# Phage Tail Assembly Chaperone: Substitutions in a Nanobody Binder

The target is a phage tail assembly chaperone from Paracoccaceae, and the binder is a nanobody. Residues are numbered sequentially along each chain.

Target sequence: MLKIIKNPTFKTSVRVFVPVDNGQTEQTFTVEFRALTRSEAASFDAVSAEGADEFLRRIVVGWEGAVDSDGDAFEYSAANLDTLIDIPFVRQALTTAYFSATSGVKAAKRGN

Starting binder, the first baseline: EVQLVESGGGLVQAGGSLRLSCVASGIPFGDVWHAWYRQPPGNERDWVATIYFGATKYADSVKGRFTVSRDNAKNTLYLQMNSLEPEDTATYYCWDFQYGIWGQGTLVTVSS

Folding the sequences together gives this model.
């Protein structure tokens, strides 16, 4: 039985690949996303900086497990979200996790 | 490993047409934004077109001449380029917003 919720919220683990000498290290935190309908997502100008930021602000509604450089909790807020989305590898991790969770197509194919 | 491979570039006379392809391997294209960019010789990479669930947007310089499309069964993104001008000379790249990756590019040269 399908229960219709237009914009459900959900929590998922977000894998962040942080640059280090000669590679990357994986860090994770739990993000709460708000799922958008197709028409809502299509209304954003995904290629402009302003449109991409507005999209991320719309879909990210909370998180747990982020800390600052001192090890203190980096709490969810509008200002702290702006800090995260300005960091390229964090920005990309959020985008990847959102679409992986909301996309209808997930399988890696053999054949490459 | 996710890879994008652009193809279909070449030398064409002004007024001519070309169709570029971008094939994804590893993981099929999801229901996310995809885009074409181009980098003219000695210049920055410029946005050309974006597609999401059939909704398309174009840079002003290519509207009416270029058409972006996507074939999910073939896991391929296309750019149909008509009425080509010498100013369209560039290396063309496809972009997947879920993984934030570029292909290697395909060179289009439009002779006067």
């Amino acid at each position: 039985m399908l229960k219709i919720i237009k914009n459900p919220t959900f929590k998922t683990s977000v894998r962040v690949f942080v640059p280090v000498d000669n590679g990357q290290t994986e860090q994770t935190f739990t993000v709460e996303f708000r799922a958008l309908t197709r028409s809502e997502a299509a209304s954003f100008d995904a290629v402009s900086a302003e449109g991409a930021d507005e999209f991320l602000r719309r879909i990210v509604v909370g998180w747990e497990g982020a800390v600052d450089s001192d090890g203190d909790a980096f709490e969810y807020s509008a200002a702290n979200l702006d800090t995260l989305i300005d960091i390229p590898f964090v920005r990309q991790a959020l985008t990847t996790a959102y679409f992986s969770a909301t996309s209808g197509v997930k399988a890696a194919k053999r054949g490459n | 490993e996710v890879q994008l491979v652009e193809s279909g570039g070449g030398l064409v006379q002004a007024g001519g047409s070309l169709r570029l392809s971008c094939v994804a391997s590893g993981i099929p294209f999801g229901d996310v934004w995809h885009a074409w960019y181009r980098q003219p010789p000695g210049n920055e990479r410029d946005w050309v077109a974006t597609i999401y669930f059939g909704a398309t947007k174009y840079a002003d310089s290519v509207k009416g001449r270029f058409t972006v499309s996507r074939d999910n069964a073939k896991n391929t993104l296309y750019l149909q380029m008509n009425s080509l001008e010498p100013e369209d000379t560039a290396t063309y790249y496809c972009w997947d917003f879920q993984y934030g990756i570029w292909g290697q590019g395909t060179l289009v040269t439009v002779s006067s």

Every structure and every effect on binding described here is computed by a prediction model; none has been measured in a laboratory.

## Y52N and Y99L

Binder Tyr52, in CDR2, packs against the target's Arg38, Ala41 and Ala42. Binder Tyr99, in CDR3, lies against target Thr96. This candidate makes the first Asn and the second Leu. Can the interface spare both aromatic rings?

Result: the candidate ranks worse in silico, and the baseline stays. The model doesn't place the variant with confidence, so neither new side chain has a dependable contact. A likely reason is the loss of two broad aromatic surfaces, though the pair can't be separated.

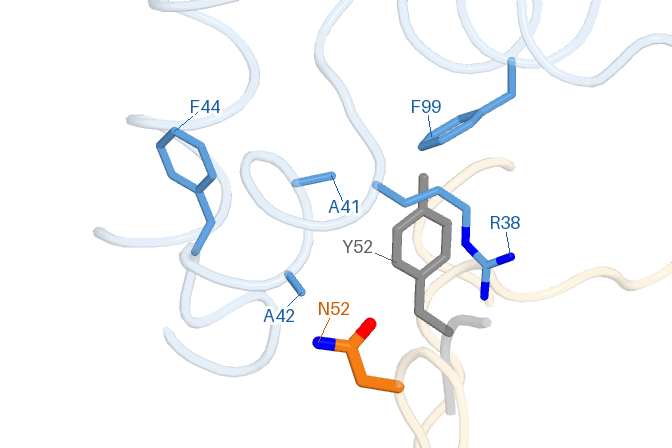
Close-up of Y52N, with the old side chain in gray, the new one in orange and the target's Arg38, Ala41, Ala42, Phe44 and Phe99 in blue. Each close-up shows one of several predicted models, with close polar atoms joined by dashes; the description keeps to bonds found in a majority of the models.

## F29L and Q98S

Binder Phe29, in CDR1, has no lasting contact with the target. Binder Gln98, in CDR3, does much more: its backbone hydrogen-bonds to target Thr96, while its side chain packs on Phe99 and hydrogen-bonds to Ser100. Will Leu29 and the shorter Ser98 serve as well?

Result: the predicted effect is negative, and the baseline is kept. No reliable pose emerges to show what Ser98 does. Perhaps serine is too short to replace glutamine's reach, but F29L changes at the same time.

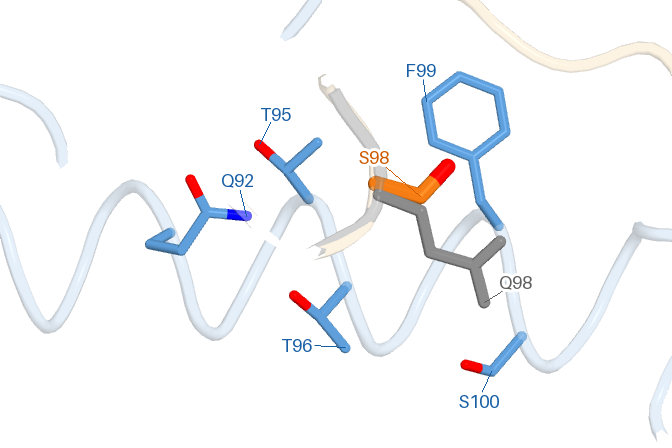
Close-up of Q98S, laid onto the earlier design's pose, with the target's Gln92, Thr95, Thr96, Phe99 and Ser100.

## F29Q, V32L and F97E

Phe29 changes again, now to Gln. Binder Val32, in CDR1, packs on target Phe99 and becomes Leu. Binder Phe97, in CDR3, packs on target Ala46, with its backbone hydrogen-bonded to Gln92, and becomes Glu. How does a charged residue fare at position 97?

Result: the candidate underperforms the baseline in silico and is dropped. Its contacts can't be read with confidence. The likeliest problem is a negative charge where an aromatic ring had met nonpolar alanine, although the other two substitutions may contribute.

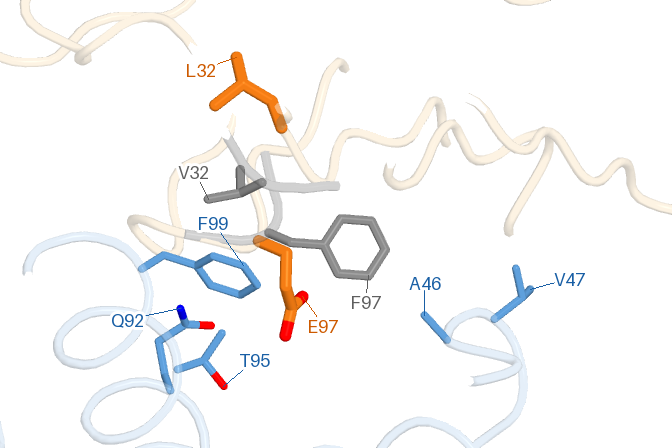
Close-up of F97E and V32L, with the target's Ala46, Val47, Gln92, Thr95 and Phe99.

## T50S and K57I

These CDR2 positions sit at the edge of the contact. Binder Thr50 only grazes target Val47, and binder Lys57 comes lightly against Phe44 and Asp45. Thr50 becomes Ser and Lys57 becomes Ile. Do such light contacts matter?

Result: this pair is predicted to diminish binding, so the baseline doesn't change. The variant's pose is uncertain. K57I removes a positive charge near the target's Asp45, which may be part of the cost, but the light contacts don't fully explain the drop.

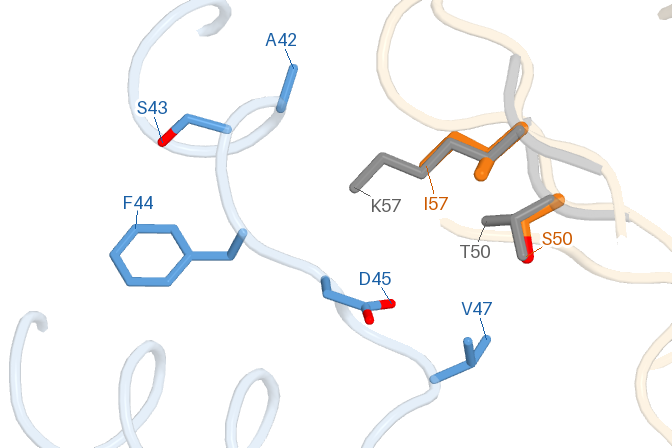
Close-up of K57I and T50S, laid onto the earlier design's pose, with the target's Ala42, Ser43, Phe44, Asp45 and Val47.

## G30D, K57R and Q98N

Binder Gly30, in CDR1, has no steady target contact and becomes Asp. Lys57 becomes Arg, keeping its positive charge near Asp45. Gln98, with its links to Thr96, Phe99 and Ser100, becomes Asn, which has the same amide group on a shorter chain. Is that close enough?

Result: the candidate ranks worse than the baseline, which remains in place. With no trustworthy pose, the fate of the old hydrogen bonds is unknown. Asn98 may simply reach less far than glutamine, but G30D and K57R cloud the reading.

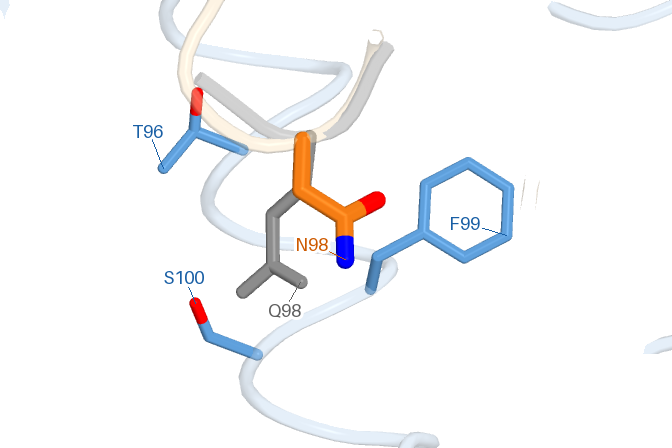
Close-up of Q98N, laid onto the earlier design's pose, with the target's Thr96, Phe99 and Ser100.

## F53Y, A55G and Q98A

Binder Phe53, in CDR2, packs on target Arg38 and becomes Tyr. Nearby Ala55 just grazes Ala42 and becomes Gly. Gln98 becomes Ala, which gives up the side-chain hydrogen bond to Ser100. Can a position that has lost by shrinking do better with an even plainer side chain?

Result: the candidate ranks far better in silico and becomes the new baseline. Tyr53 still packs on Arg38, while Gly55 has no steady contact. The backbone of Ala98 hydrogen-bonds to Gln92 and Thr96, and its side chain still meets Phe99. Binder Phe97 now also packs on the target's Ala52, Phe55 and Phe99. A small, nonpolar residue at 98 may let the loop settle closer, but the three substitutions arrive together.

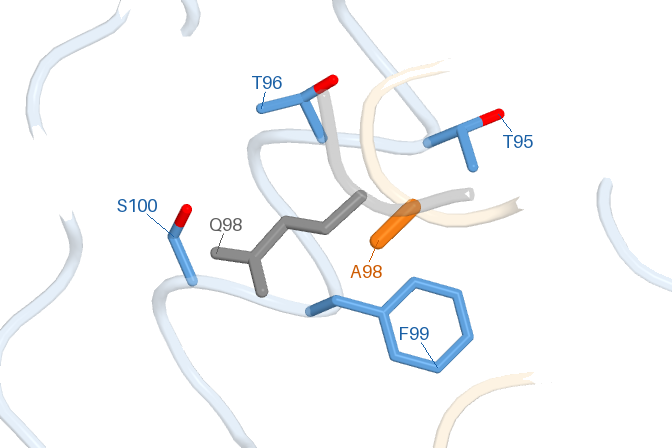
Close-up of Q98A, with the target's Thr95, Thr96, Phe99 and Ser100.

## Y53E, W95E and A98Q

Tyr53 packs on target Arg38, Trp95 in CDR3 packs on Val47, and Ala98 has the contacts just described. Two acids and a returning glutamine replace them. Could Glu53 profit from facing a positively charged arginine?

Result: the predicted effect is strongly negative, and the baseline holds. No confident placement shows Glu53 pairing with Arg38. Glu95 is a plausible culprit, since it would bring charge to nonpolar Val47, yet the blame can't be assigned to one substitution.

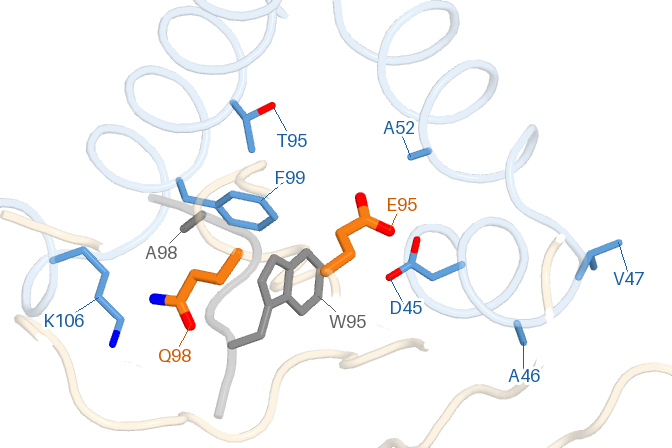
Close-up of A98Q and W95E, with the target's Asp45, Ala46, Val47, Ala52, Thr95, Phe99 and Lys106.

## W33N, T50L and Y53D

Binder Trp33, in CDR1, packs on the target's Ala41, Ala46, Phe55 and Phe99. Thr50 now packs on Val47, and Tyr53 on Arg38. They become Asn, Leu and Asp. What happens when the tryptophan gives way to a small polar residue?

Result: the candidate performs far worse than the baseline in silico and isn't carried forward. Its new contacts are unresolved. Asn33 probably can't cover the nonpolar surface that tryptophan covers, though T50L and Y53D may also do harm.

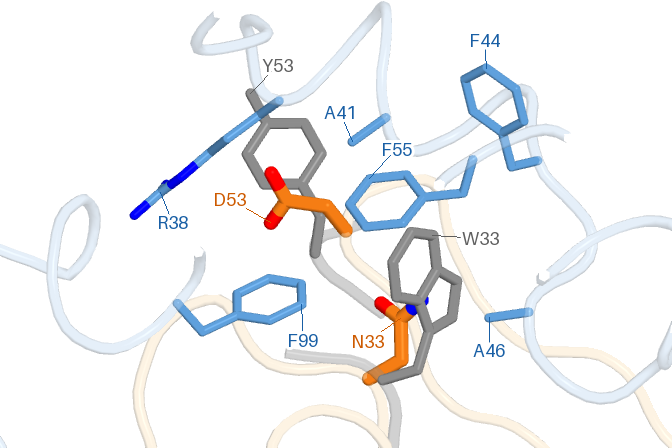
Close-up of W33N and Y53D, laid onto the earlier design's pose, with the target's Arg38, Ala41, Phe44, Ala46, Phe55 and Phe99.

## W33Y and A35I

Trp33 is tested again, this time with another aromatic residue, Tyr. Ala35, also in CDR1, lightly meets target Val47 and becomes the bulkier Ile. Is any aromatic ring enough at position 33?

Result: binding is predicted to diminish greatly, and the baseline stays. The model settles on no clear pose. Tyrosine is smaller than tryptophan and may leave part of the nonpolar surface uncovered, but the added bulk at 35 is an equally open suspect.

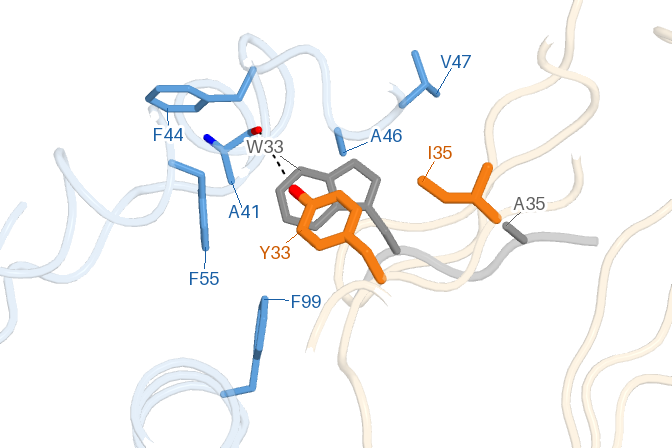
Close-up of W33Y and A35I, with the target's Ala41, Phe44, Ala46, Val47, Phe55 and Phe99.

## Y52W and W95G

In the current baseline, Tyr52 packs on the target's Ala41 and Ala42, and Trp95 on Val47. One position gains a larger ring system while the other loses its side chain. Can Trp52 make up for Gly95?

Result: it ranks far worse, leaving the baseline as it was. Neither position has a dependable contact to report. Glycine has no side chain to pack on Val47, a likely part of the loss; whether Trp52 alone would be accepted remains unknown.

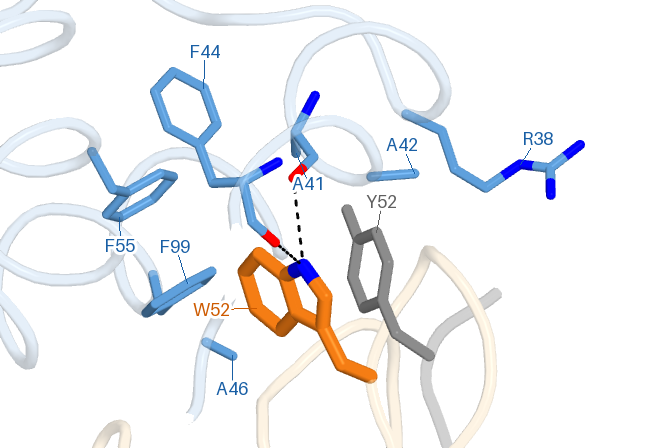
Close-up of Y52W, with the target's Arg38, Ala41, Ala42, Phe44, Ala46, Phe55 and Phe99.

## Y53F and I101L

Tyr53 returns to the Phe of the starting design, facing target Arg38. Ile101, in CDR3, has no steady target contact and becomes Leu, another nonpolar residue of similar size. Does the hydroxyl on Tyr53 matter?

Result: the candidate performs about level with the baseline in silico, so the baseline is retained. Phe53 still packs on Arg38 and Leu101 still has no steady contact. Elsewhere, binder Pro28 gains Ser103 and Trp33 gains Phe44, without a clear benefit. The aromatic ring at 53 seems to matter more than its hydroxyl.

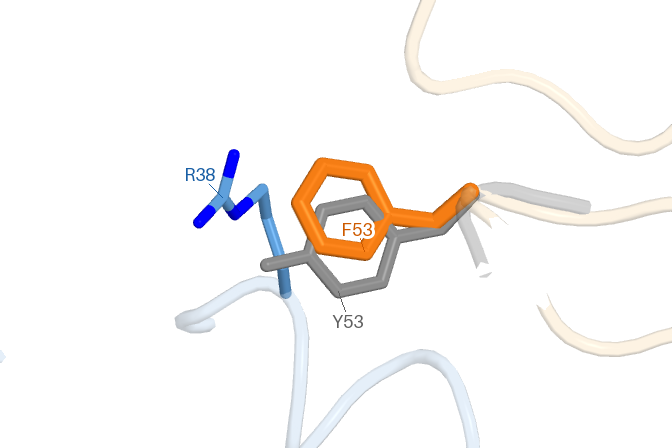
Close-up of Y53F, with the target's Arg38.

## W33L, Y53F and A98Q

Y53F appears again, now beside two other substitutions. Trp33, packed among the target's Ala41, Ala46, Phe55 and Phe99, becomes Leu, which is nonpolar but not aromatic. Ala98 becomes Gln once more. Will greasiness alone do at position 33?

Result: the predicted effect is negative and large, and the candidate is set aside. The pose is too uncertain to give contacts. As Y53F was nearly neutral beside I101L, suspicion falls on the other two; leucine offers much less surface than tryptophan.

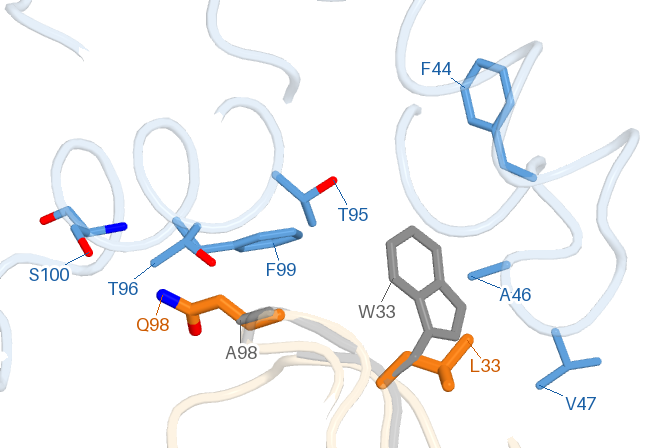
Close-up of A98Q and W33L, laid onto the earlier design's pose, with the target's Phe44, Ala46, Val47, Thr95, Thr96, Phe99 and Ser100.

## Y52F, Y53L and F97Q

Tyr52 loses only its hydroxyl, Tyr53 loses its ring, and Phe97 becomes polar Gln. In the baseline, Phe97 packs on the target's Ala46, Ala52, Phe55, Thr95 and Phe99. Which matters more there, length or nonpolar character?

Result: the candidate underperforms by a wide margin in silico, and the baseline stands. No firm contacts can be assigned. Gln97 would put a polar amide in mostly nonpolar surroundings, a probable cost, although Y52F and Y53L are not cleared.

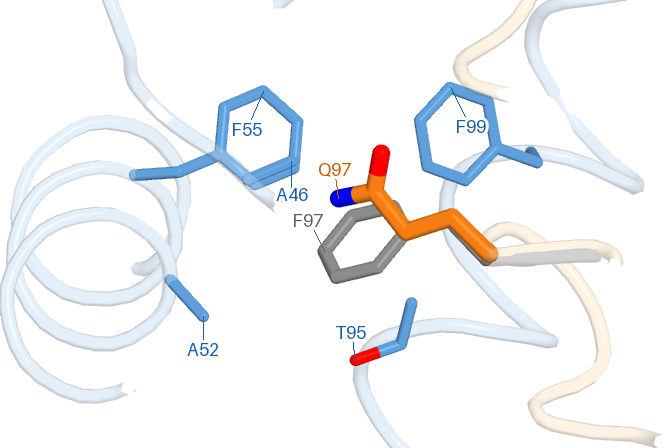
Close-up of F97Q, laid onto the earlier design's pose, with the target's Ala46, Ala52, Phe55, Thr95 and Phe99.

## Y52H, F97I and Y99F

Tyr52, on Ala41 and Ala42, becomes His. Phe97 becomes Ile, staying nonpolar but losing its ring. Tyr99 has its backbone hydrogen-bonded to target Gln92, while its side chain packs on Thr96 and hydrogen-bonds to Ser100; it becomes Phe. Are these gentler exchanges tolerated?

Result: this trio ranks far worse, and the baseline is unchanged. The model offers no settled pose. Phenylalanine has no hydroxyl with which to keep the Ser100 hydrogen bond, which may explain part of the loss, but not necessarily most of it.

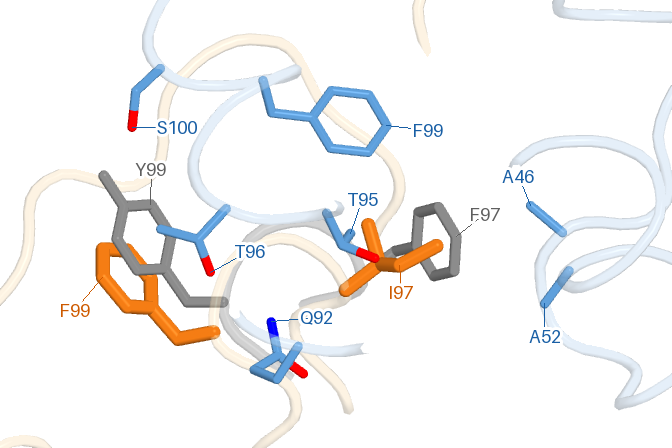
Close-up of F97I and Y99F, with the target's Ala46, Ala52, Gln92, Thr95, Thr96, Phe99 and Ser100.

## V32T and Y53F

Val32 packs on target Phe99 and becomes Thr, which is similar in size but carries a hydroxyl. Tyr53 becomes Phe again, opposite Arg38. Can a slightly more polar residue sit against an aromatic ring?

Result: the candidate outperforms the baseline in silico and replaces it. Thr32 still packs on Phe99, Phe53 still packs on Arg38, and binder Trp33 adds Phe44. Because Y53F made little difference beside I101L, V32T may supply much of the gain. The contacts hardly change, however, and don't show why.

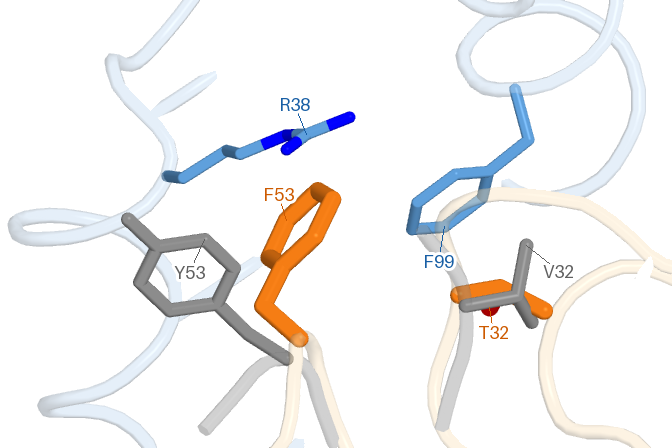
Close-up of Y53F and V32T, with the target's Arg38 and Phe99.

## F97Y and A98P

Phe97, still among Ala46, Ala52, Phe55, Thr95 and Phe99 of the target, keeps its ring and gains a hydroxyl. Ala98, whose backbone bonds to Gln92 and Thr96, becomes Pro. Does either position have room to change?

Result: the pair is predicted to diminish binding sharply, and the new baseline remains. Neither residue is placed confidently. Proline lacks the backbone N–H of other residues and is rigid, a poor prospect where backbone hydrogen bonds matter; F97Y may add to the harm.

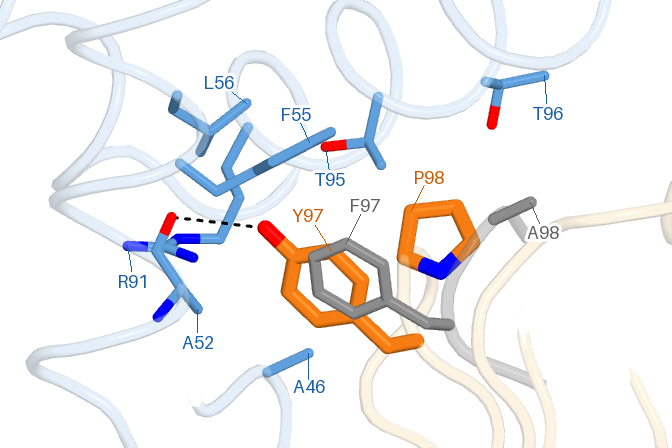
Close-up of F97Y and A98P, with the target's Ala46, Ala52, Phe55, Leu56, Arg91, Thr95 and Thr96.

## F97Y, A98L and G100T

Tyr97 returns, without proline beside it. Ala98 becomes the larger Leu, and Gly100, which lightly meets target Gln92, becomes Thr. Is a nonpolar residue of any size welcome at 98?

Result: the candidate ranks far worse, and the baseline is kept. Its contacts stay unresolved. All three substitutions add atoms to CDR3, so crowding is a reasonable inference, with no way to say where it begins.

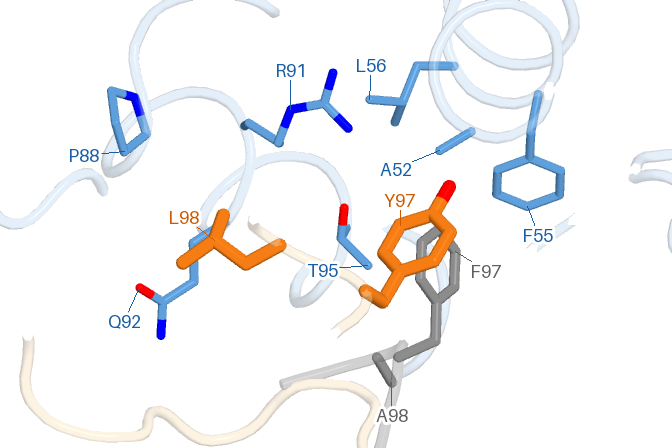
Close-up of F97Y and A98L, with the target's Ala52, Phe55, Leu56, Pro88, Arg91, Gln92 and Thr95.

## T32F, F97L and Y99F

Thr32, on target Phe99, becomes Phe. Phe97 becomes Leu, and Tyr99, which packs on Thr96 and has a backbone hydrogen bond to Gln92, becomes Phe. Can a new ring at 32 offset the one lost at 97?

Result: the predicted effect is heavily negative, and the baseline survives. No reliable new contacts appear. Leucine keeps Phe97's nonpolar character but not its flat aromatic surface, a plausible cost that can't be separated from the other two.

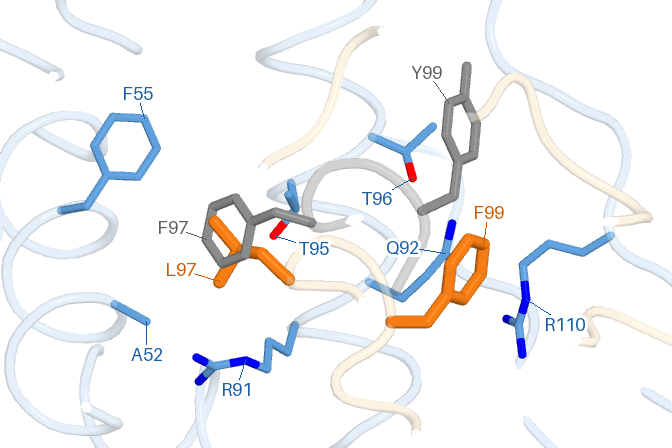
Close-up of F97L and Y99F, with the target's Ala52, Phe55, Arg91, Gln92, Thr95, Thr96 and Arg110.

## The Best Design

The best design overall is the V32T and Y53F candidate. It differs from the start by V32T, A55G and Q98A, with position 53 back at Phe, and ranks far better in silico. Its predicted interface is only moderately confident.

Final binder: EVQLVESGGGLVQAGGSLRLSCVASGIPFGDTWHAWYRQPPGNERDWVATIYFGGTKYADSVKGRFTVSRDNAKNTLYLQMNSLEPEDTATYYCWDFAYGIWGQGTLVTVSS

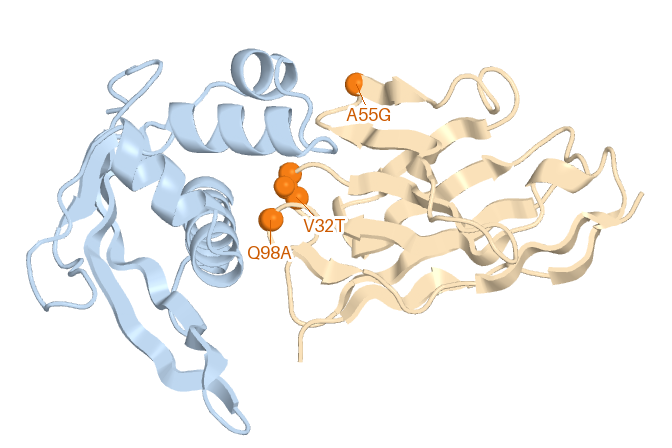
The whole final complex, with the target in pale blue, the binder in pale orange and the side chains that differ from the start as orange spheres.

## What This Target Wants from a Binder

The predictions favor a broad, mostly nonpolar and aromatic contact. Trp33 and Phe97 are its center, resting among the target's alanines and phenylalanines. Every replacement tried at either position ranks worse, even Tyr, though always in company. Trp95 on Val47 and Tyr52 on Ala41 and Ala42 look similarly worth keeping, on thinner evidence.

Position 98 favors a small, nonpolar residue whose backbone can bond to Gln92 and Thr96. Ala appears in the large gain, while candidates with Ser, Asn, Gln, Pro or Leu all lose. Tyr99 is best kept, as Leu and Phe appear only in losing candidates.

Position 53 favors an aromatic ring against Arg38, and Phe and Tyr seem nearly interchangeable. Acids there fare badly in mixed candidates, so their charge is never tested alone; in the final model, binder Asp31 already forms a salt bridge with Arg38. At 32, Thr is favored over Val, while Leu and Phe come only with losses.

What the predictions advise against is charge or polarity at the nonpolar center, extra bulk at 98, and smaller side chains at 33. Since most substitutions are tested in groups, single changes at these positions would be the clearest next questions.